# Reading a minibinder's interface with orotate phosphoribosyltransferase

The surface this binder covers is made mostly of loops. One stretch offers serines, an isoleucine, a proline and an arginine. Another runs from two acidic residues past a tyrosine and a histidine to a small hydrophobic patch of proline and valine. A helix adds a few charges. The surface belongs to an orotate phosphoribosyltransferase from the Terrabacteria group.

Target sequence: MRATSVESLVKEHAPVRRGHFLLSSGMHTPYYVELEAIVQDPSLTATVCHAIAERFQEQRPQAVLTVLGPDSILGYELARELGARAIFVDGPPGGRTLRPRFQVKTGEHVLILMGVIVTGDSARGLMRLVTAAGGQVTGVAVLVDRSSIPLRLGVPVEPLAVFDLETYHAPVCPLCAEGQPLERRLD

The binder has 67 residues arranged in two helices.

Starting sequence: MTREEKRLFKNMKRSLKNLAIIKEKILKAIEEGKSDEEVEELFGKLIKQDEEFALLAEAFIEARRAR

Predicted structure:
Amino acid sequence: MRATSVESLVKEHAPVRRGHFLLSSGMHTPYYVELEAIVQDPSLTATVCHAIAERFQEQRPQAVLTVLGPDSILGYELARELGARAIFVDGPPGGRTLRPRFQVKTGEHVLILMGVIVTGDSARGLMRLVTAAGGQVTGVAVLVDRSSIPLRLGVPVEPLAVFDLETYHAPVCPLCAEGQPLERRLD
Amino acid sequence: MTREEKRLFKNMKRSLKNLAIIKEKILKAIEEGKSDEEVEELFGKLIKQDEEFALLAEAFIEARRAR
């Protein structure tokens, strides 16, 4: 009941927008999941982060890592719930780095939080960054999992909500076949 | 089927349809004399689509066995 209720809550406040979007992998998707209503609302953010914390508290993560931006709002609240520190990466995909004041400590247990996971490429990049810094990834927390291909990250992955949303390689993209131009990059 | 099995199965069906489309495009590109670069790009996408189907099939079998 409670887990189903949280999934329903996320789906109510994370509308799916239509368009023609490019992913960092080169794949296309007609869908974008909006998280703005959740991250703008501190009470709603607290509710979803509490549910996430229940899934990961046994692992006792010492830090919560997010990409700087809207996900950082979720990461800060989750860190508060878990008694962990909040750390952030900055920069474009493929060039993301930790700033000196947000470094991973050697042996630190790090929980990665993704607002939306599409292909897992961003999560893998963050995992490599943590490992290279000497930390240990305890899992990947996800608000919305909209992946269509199994993620296979090698650590626990616990989404609050699963959206069944298509992705396509360019030659088979129906929006390309219809002549709709690409709008913007999602990840 | 479980919710996860249904999602995996739907994605497997889409992957198979997309494999067929890419294969047809490759054959047509060769027959029409498209450039080596165009044909090689399509083969690259075929390989990636095939790898995705294999992952979906493995996950689907695993999900069925977990029932």

No experiment stands behind the structures or binding outcomes described here; all are computed predictions.

At the start, the binder's first helix touches target residues including E7, S147, S148, D164, E166, P171 and V172. Its second helix meets target I149, P150, R152, H169 and P171. Each step mutates the current lead, meaning the best design so far, and is judged against it. Mutations always refer to the binder.

## Step 1: N11T

N11T is predicted to make binding much weaker. Binder N11, in the first helix, rests against target S148 and hydrogen-bonds to its backbone. With threonine, the binder cannot be placed reliably on the target, so there are no new contacts to read. Threonine may be too short to keep that bond, and its branching next to the backbone suits helices poorly. The starting design remains the current lead.

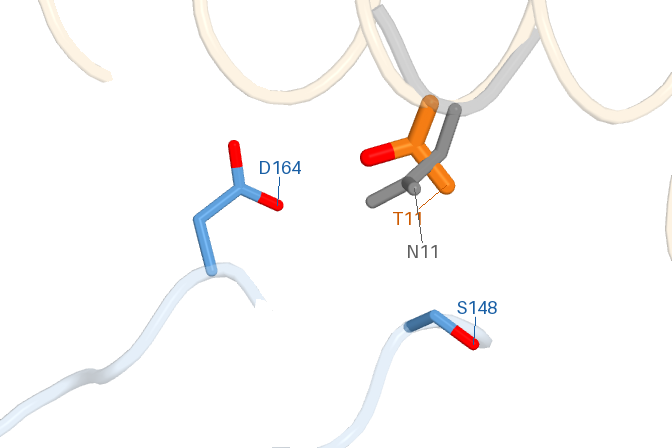
N11T laid onto the earlier design's pose near target S148 and D164, with the old side chain gray, the new one orange and target residues blue. In every panel, a dashed line is a polar contact in that particular model; the text follows the consensus of the predictions, so the two can differ.

## Step 2: K48N

K48N, evaluated next, badly hurts predicted binding. Binder K48, in the second helix, lies against target H169, whereas the asparagine variant has no dependable bound arrangement. Lysine carries four methylene groups beneath its charge, and these can cover a ring. The short, polar asparagine probably cannot, and it is also less comfortable in a helix. The mutation is dropped.

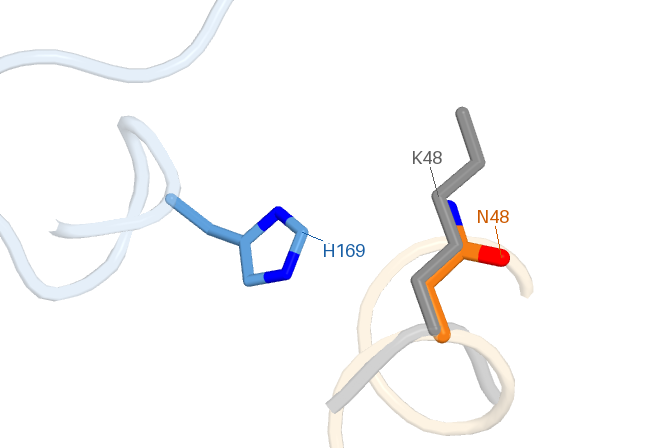
K48N beside target H169.

## Step 3: N11Y

Adding N11Y to the binder should make binding far weaker. The original asparagine fits against target S148, but with tyrosine the position of the whole binder becomes uncertain. A large ring may simply lack room so close to the target's backbone. N11 stays.

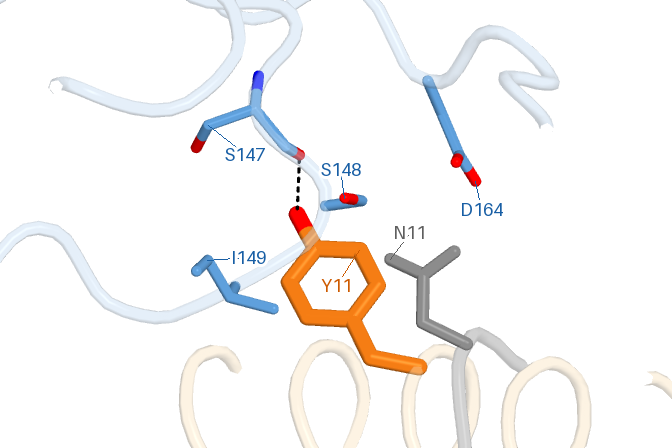
N11Y with target S147, S148, I149 and D164.

## Step 4: N11L

Variant N11L comes out about level with the current lead in predicted affinity. Leucine still touches target S148 but gives up the hydrogen bond. Elsewhere, binder R14 gains a salt bridge to target D164 and leaves target Y168, while binder L56 loses touch with target I149.

The hydrogen bond therefore looks dispensable, although the new salt bridge may compensate for it. Shape better explains all three substitutions, since leucine resembles asparagine in length and branching while threonine and tyrosine do not. N11L is not kept.

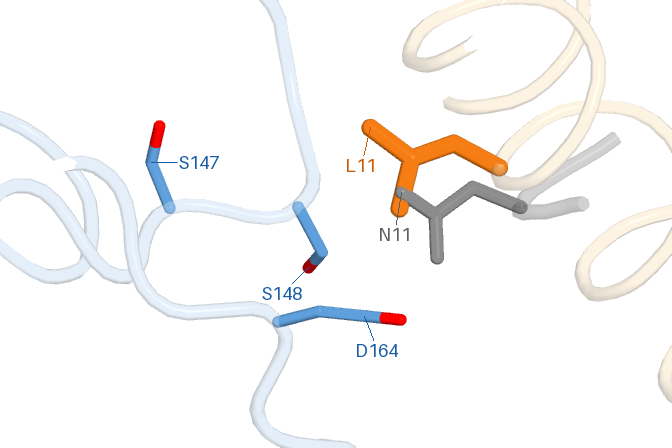
N11L with target S147, S148 and D164.

## Step 5: L56M

As a result of L56M, predicted affinity increases. In the second helix, both leucine and methionine lie against target I149 and P150, so the contacts alone do not explain the gain. Methionine is unbranched and flexible, and may settle more closely onto this hydrophobic pair. The L56M variant becomes the current lead.

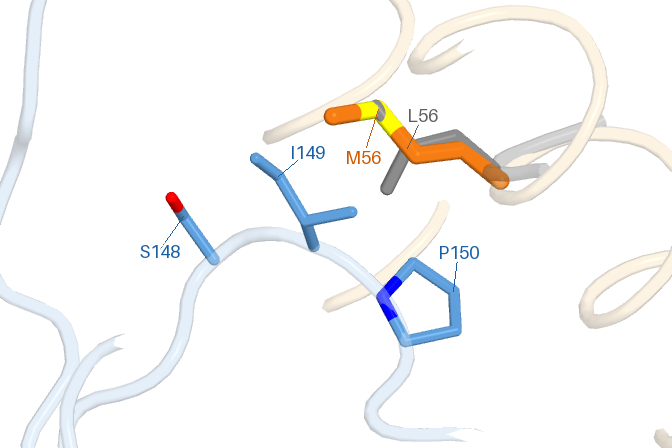
L56M alongside target S148, I149 and P150.

## Step 6: K48L

For variant K48L, computed affinity is similar to that of the current lead. Leucine maintains lysine's contact with target H169 without carrying a charge. Read alongside K48N, this suggests that the position needs a helix-friendly side chain with some hydrocarbon surface, and that the charge is optional. The current lead is unchanged.

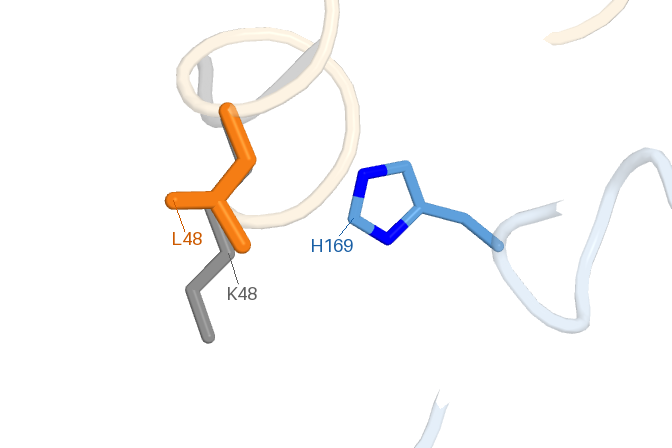
K48L beside target H169.

## Step 7: I22W

I22W makes predicted binding much weaker. Binder I22, in the first helix, touches target V172, but the tryptophan variant yields no trustworthy complex. Both side chains are hydrophobic, so size is the likelier problem: a rigid double ring may not fit where isoleucine does. The mutation is discarded.

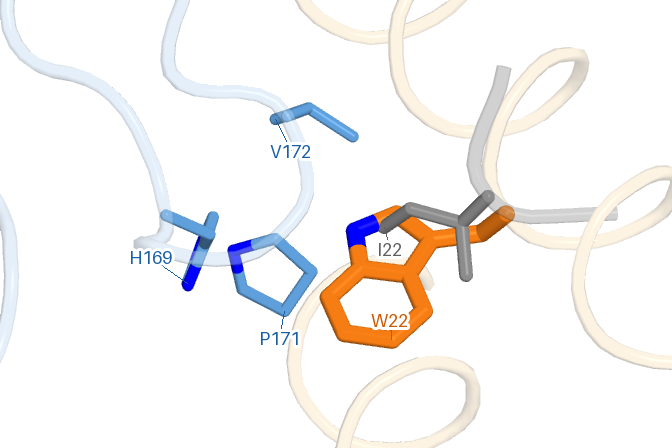
I22W near target H169, P171 and V172.

## Step 8: G44N+K48L

On evaluation, G44N+K48L neither helps nor hurts predicted binding. Binder position 44, in the second helix, has no consistent contact with the target as glycine or as asparagine. L48 again meets target H169, while binder Q49 loses its contact with that histidine at no evident net cost. The pair is not carried forward.

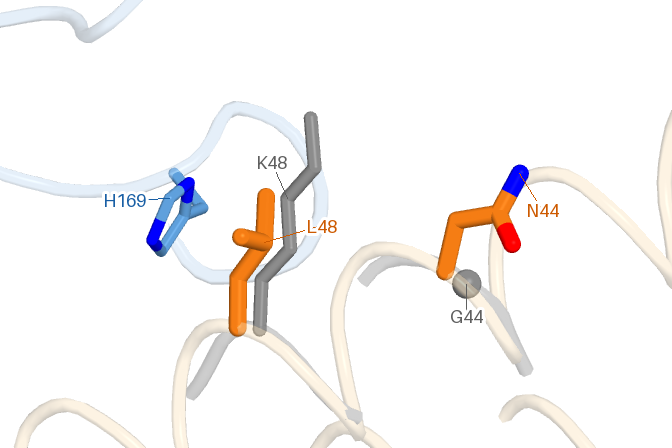
G44N+K48L with target H169.

## Step 9: R3Y+E52N

Adding R3Y+E52N should weaken binding greatly. Binder R3, early in the first helix, forms a salt bridge with target E7, though it also sits near the like charge of target K11. Binder E52, in the second helix, touches target I149 and H169 and hydrogen-bonds to the latter, linking both loop stretches.

The variant cannot be positioned with confidence. Tyrosine cannot form the salt bridge, and asparagine may lack glutamate's reach, but the two effects cannot be separated here. Both mutations are dropped.

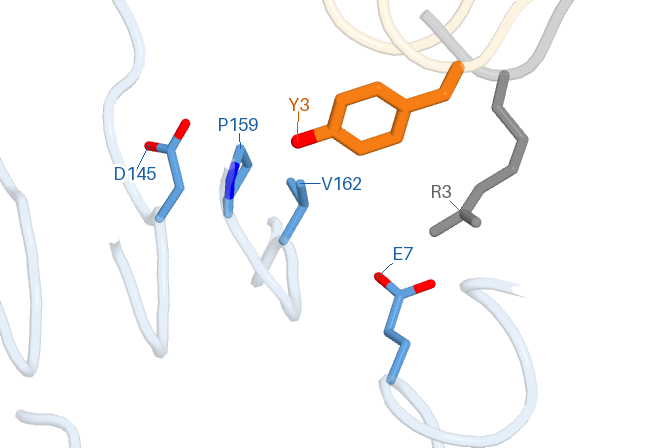
R3Y with target E7, D145, P159 and V162.

## Step 10: I22L+K48L

Variant I22L+K48L brings a gain in predicted affinity. Where binder I22 touches only target V172, L22 reaches both P171 and V172. Binder L48 preserves the contact with target H169.

Because K48L alone makes little difference on this same background, the gain points to I22L, though it may depend on having L48 present. Leucine has isoleucine's size but branches farther from the backbone, which plausibly lets it cover more of the patch. Both mutations join L56M in the current lead.

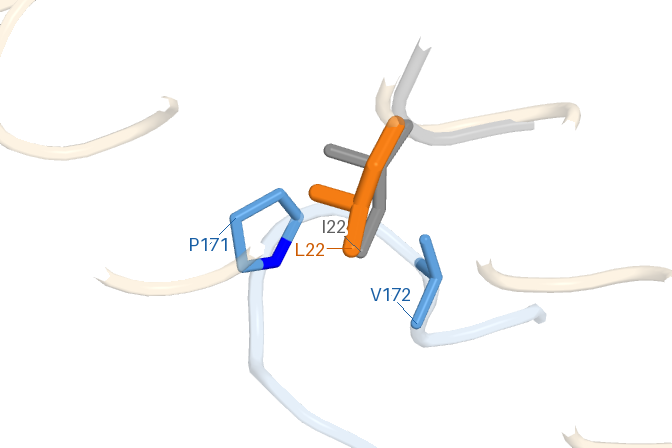
I22L beside target P171 and V172.

## Step 11: N18L+I21W

With N18L+I21W, computed affinity decreases sharply. Binder N18 and I21, about a turn apart in the first helix, both touch target V172. After mutation, no reliable binding arrangement emerges. Tryptophan may crowd the valine, as suspected at position 22, but replacing the polar N18 could matter too. Neither mutation is kept.

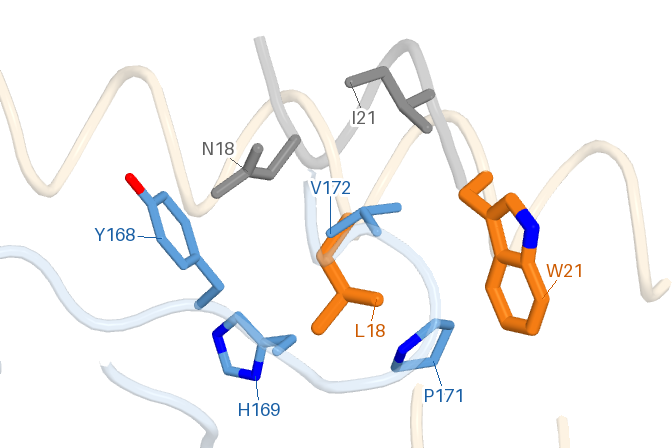
N18L+I21W near target Y168, H169, P171 and V172.

## Step 12: R7V+K10V

For variant R7V+K10V, predicted affinity is lower than that of the current lead. In the lead's first helix, R7 forms a salt bridge with target D145, hydrogen-bonds to the backbone of S147 and leans on V162. Binder K10 lies against target D164 and pairs with its charge.

V7 makes no lasting contact, and V10 only grazes D164. Binder R14 picks up a salt bridge to D164, apparently too little to compensate. Short nonpolar side chains seem poorly matched to this acidic region, although the loss cannot be assigned to either one. R7 and K10 stay.

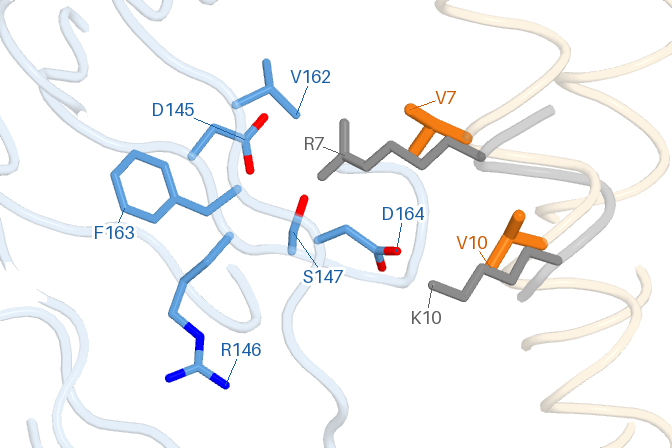
R7V+K10V with target D145, S147, V162 and D164.

## Step 13: K25L

K25L makes essentially no difference to modelled binding. At this site late in the first helix, lysine and leucine both rest on target P171. Proline's ring is largely nonpolar, so the hydrocarbon of either side chain probably serves. The current lead keeps K25.

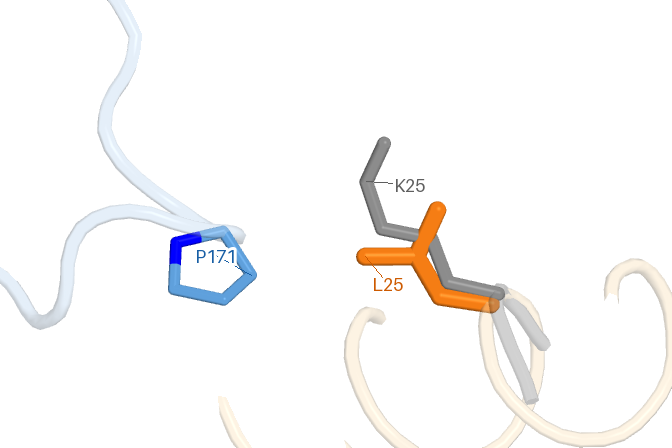
K25L beside target P171.

## Step 14: E62K

When E62K is evaluated, it neither helps nor hurts computed binding. Binder E62, near the end of the second helix, forms a salt bridge with target R152. Lysine has no stable target contact, while binder L55 gains one with R152. That contact may offset the loss, and binder E58 is still available to pair with the arginine. A salt bridge seen in a model is not always needed. E62K is not adopted.

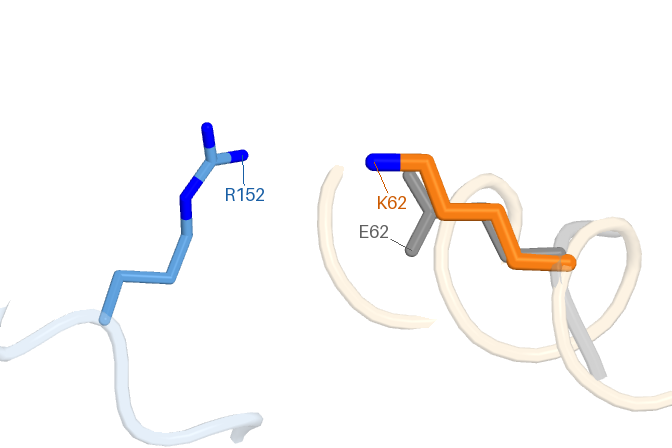
E62K near target R152.

## Step 15: L22I+M56L

Introducing L22I+M56L should make binding far weaker. Both positions return to their starting residues. Binder position 22 keeps target V172 but loses P171. Binder M56 touches target I149 in the current lead, whereas L56 touches P150 instead. The result agrees with steps 5 and 10 in suggesting that hydrophobic shape matters, without showing how the loss divides between the sites. L22 and M56 remain.

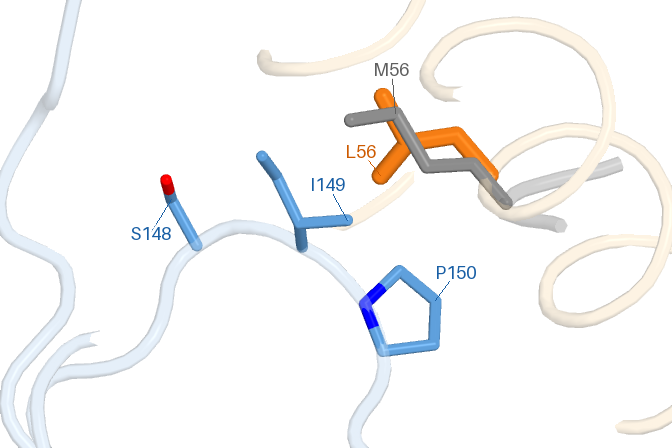
M56L alongside target S148, I149 and P150.

## Step 16: K45Y

Variant K45Y yields a predicted affinity gain. In the second helix, tyrosine touches target H169 and P171 just as lysine does, and binder Q49 loses its contact with H169. No new partner accounts for the improvement. One reasonable inference is that a flat aromatic ring fits the histidine and proline rings better than a flexible chain does. K45Y enters the current lead.

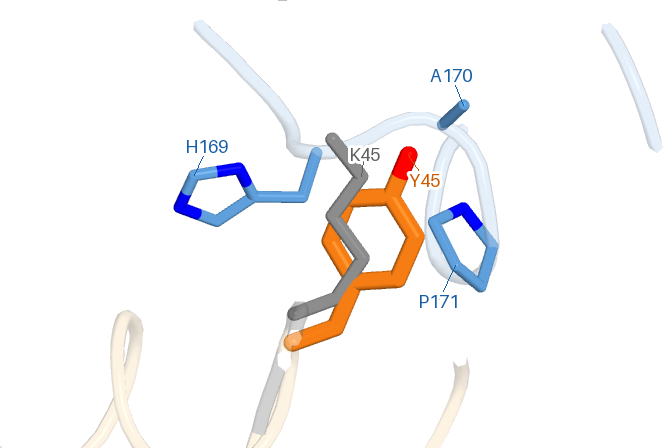
K45Y with target H169, A170 and P171.

## Step 17: K34R+F43I

After K34R+F43I, predicted affinity holds about steady. Binder position 34 lies in the loop between the helices and position 43 in the second helix. Neither engages the target consistently before or after mutation, which fits the outcome. The pair is left out.

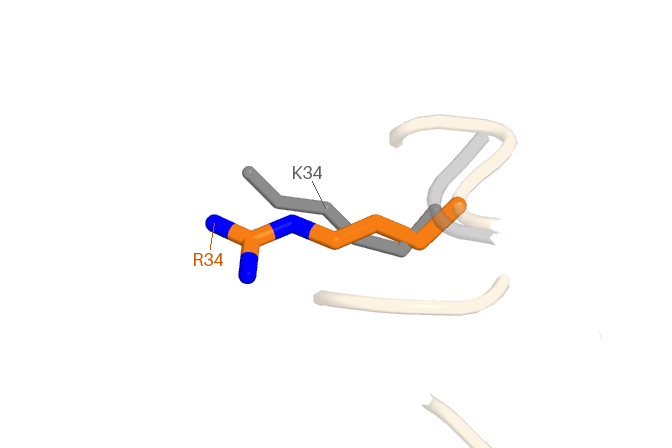
K34R, with no target residue close enough to be drawn.

## The resulting design: I22L+K45Y+K48L+L56M

The best design overall is the lead from step 16. Its predicted binding is far better than that of the starting design, and its interface is modelled with confidence.

Final sequence: MTREEKRLFKNMKRSLKNLAILKEKILKAIEEGKSDEEVEELFGYLILQDEEFALMAEAFIEARRAR

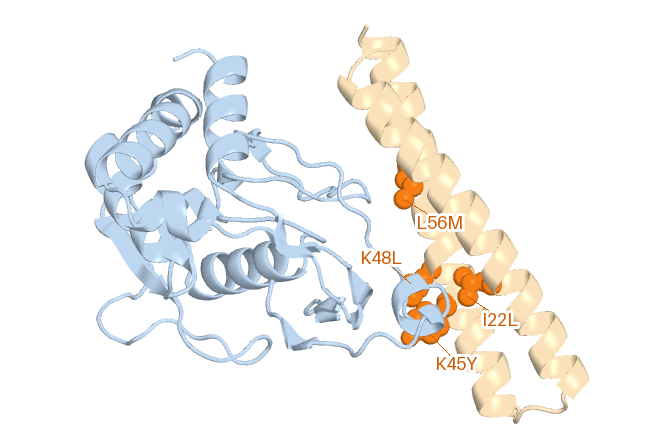
The whole final complex, with the target pale blue, the binder pale orange and the side chains of I22L+K45Y+K48L+L56M as orange spheres.

## What this target wants from a binder

The predictions favor closely fitted, largely nonpolar contacts with the target's loops: leucine at binder position 22 against P171 and V172, tyrosine at 45 against H169 and P171, and methionine at 56 against I149. Lysine and leucine serve about equally at binder positions 25 and 48. Position 11, beside target S148, accepts the similar shapes of asparagine and leucine.

They also favor keeping long, positive side chains at binder positions 7 and 10, facing target D145 and D164. Binder R3 and E52 are worth preserving, as are N18 and I21, although the evidence for all six comes from paired mutations. The charge at binder position 62 appears less important.

The changes to avoid, by these predictions, are tryptophan near target V172, threonine or tyrosine at binder position 11, and asparagine at 48. On this surface, the fit of each side chain appears to count for more than added bulk.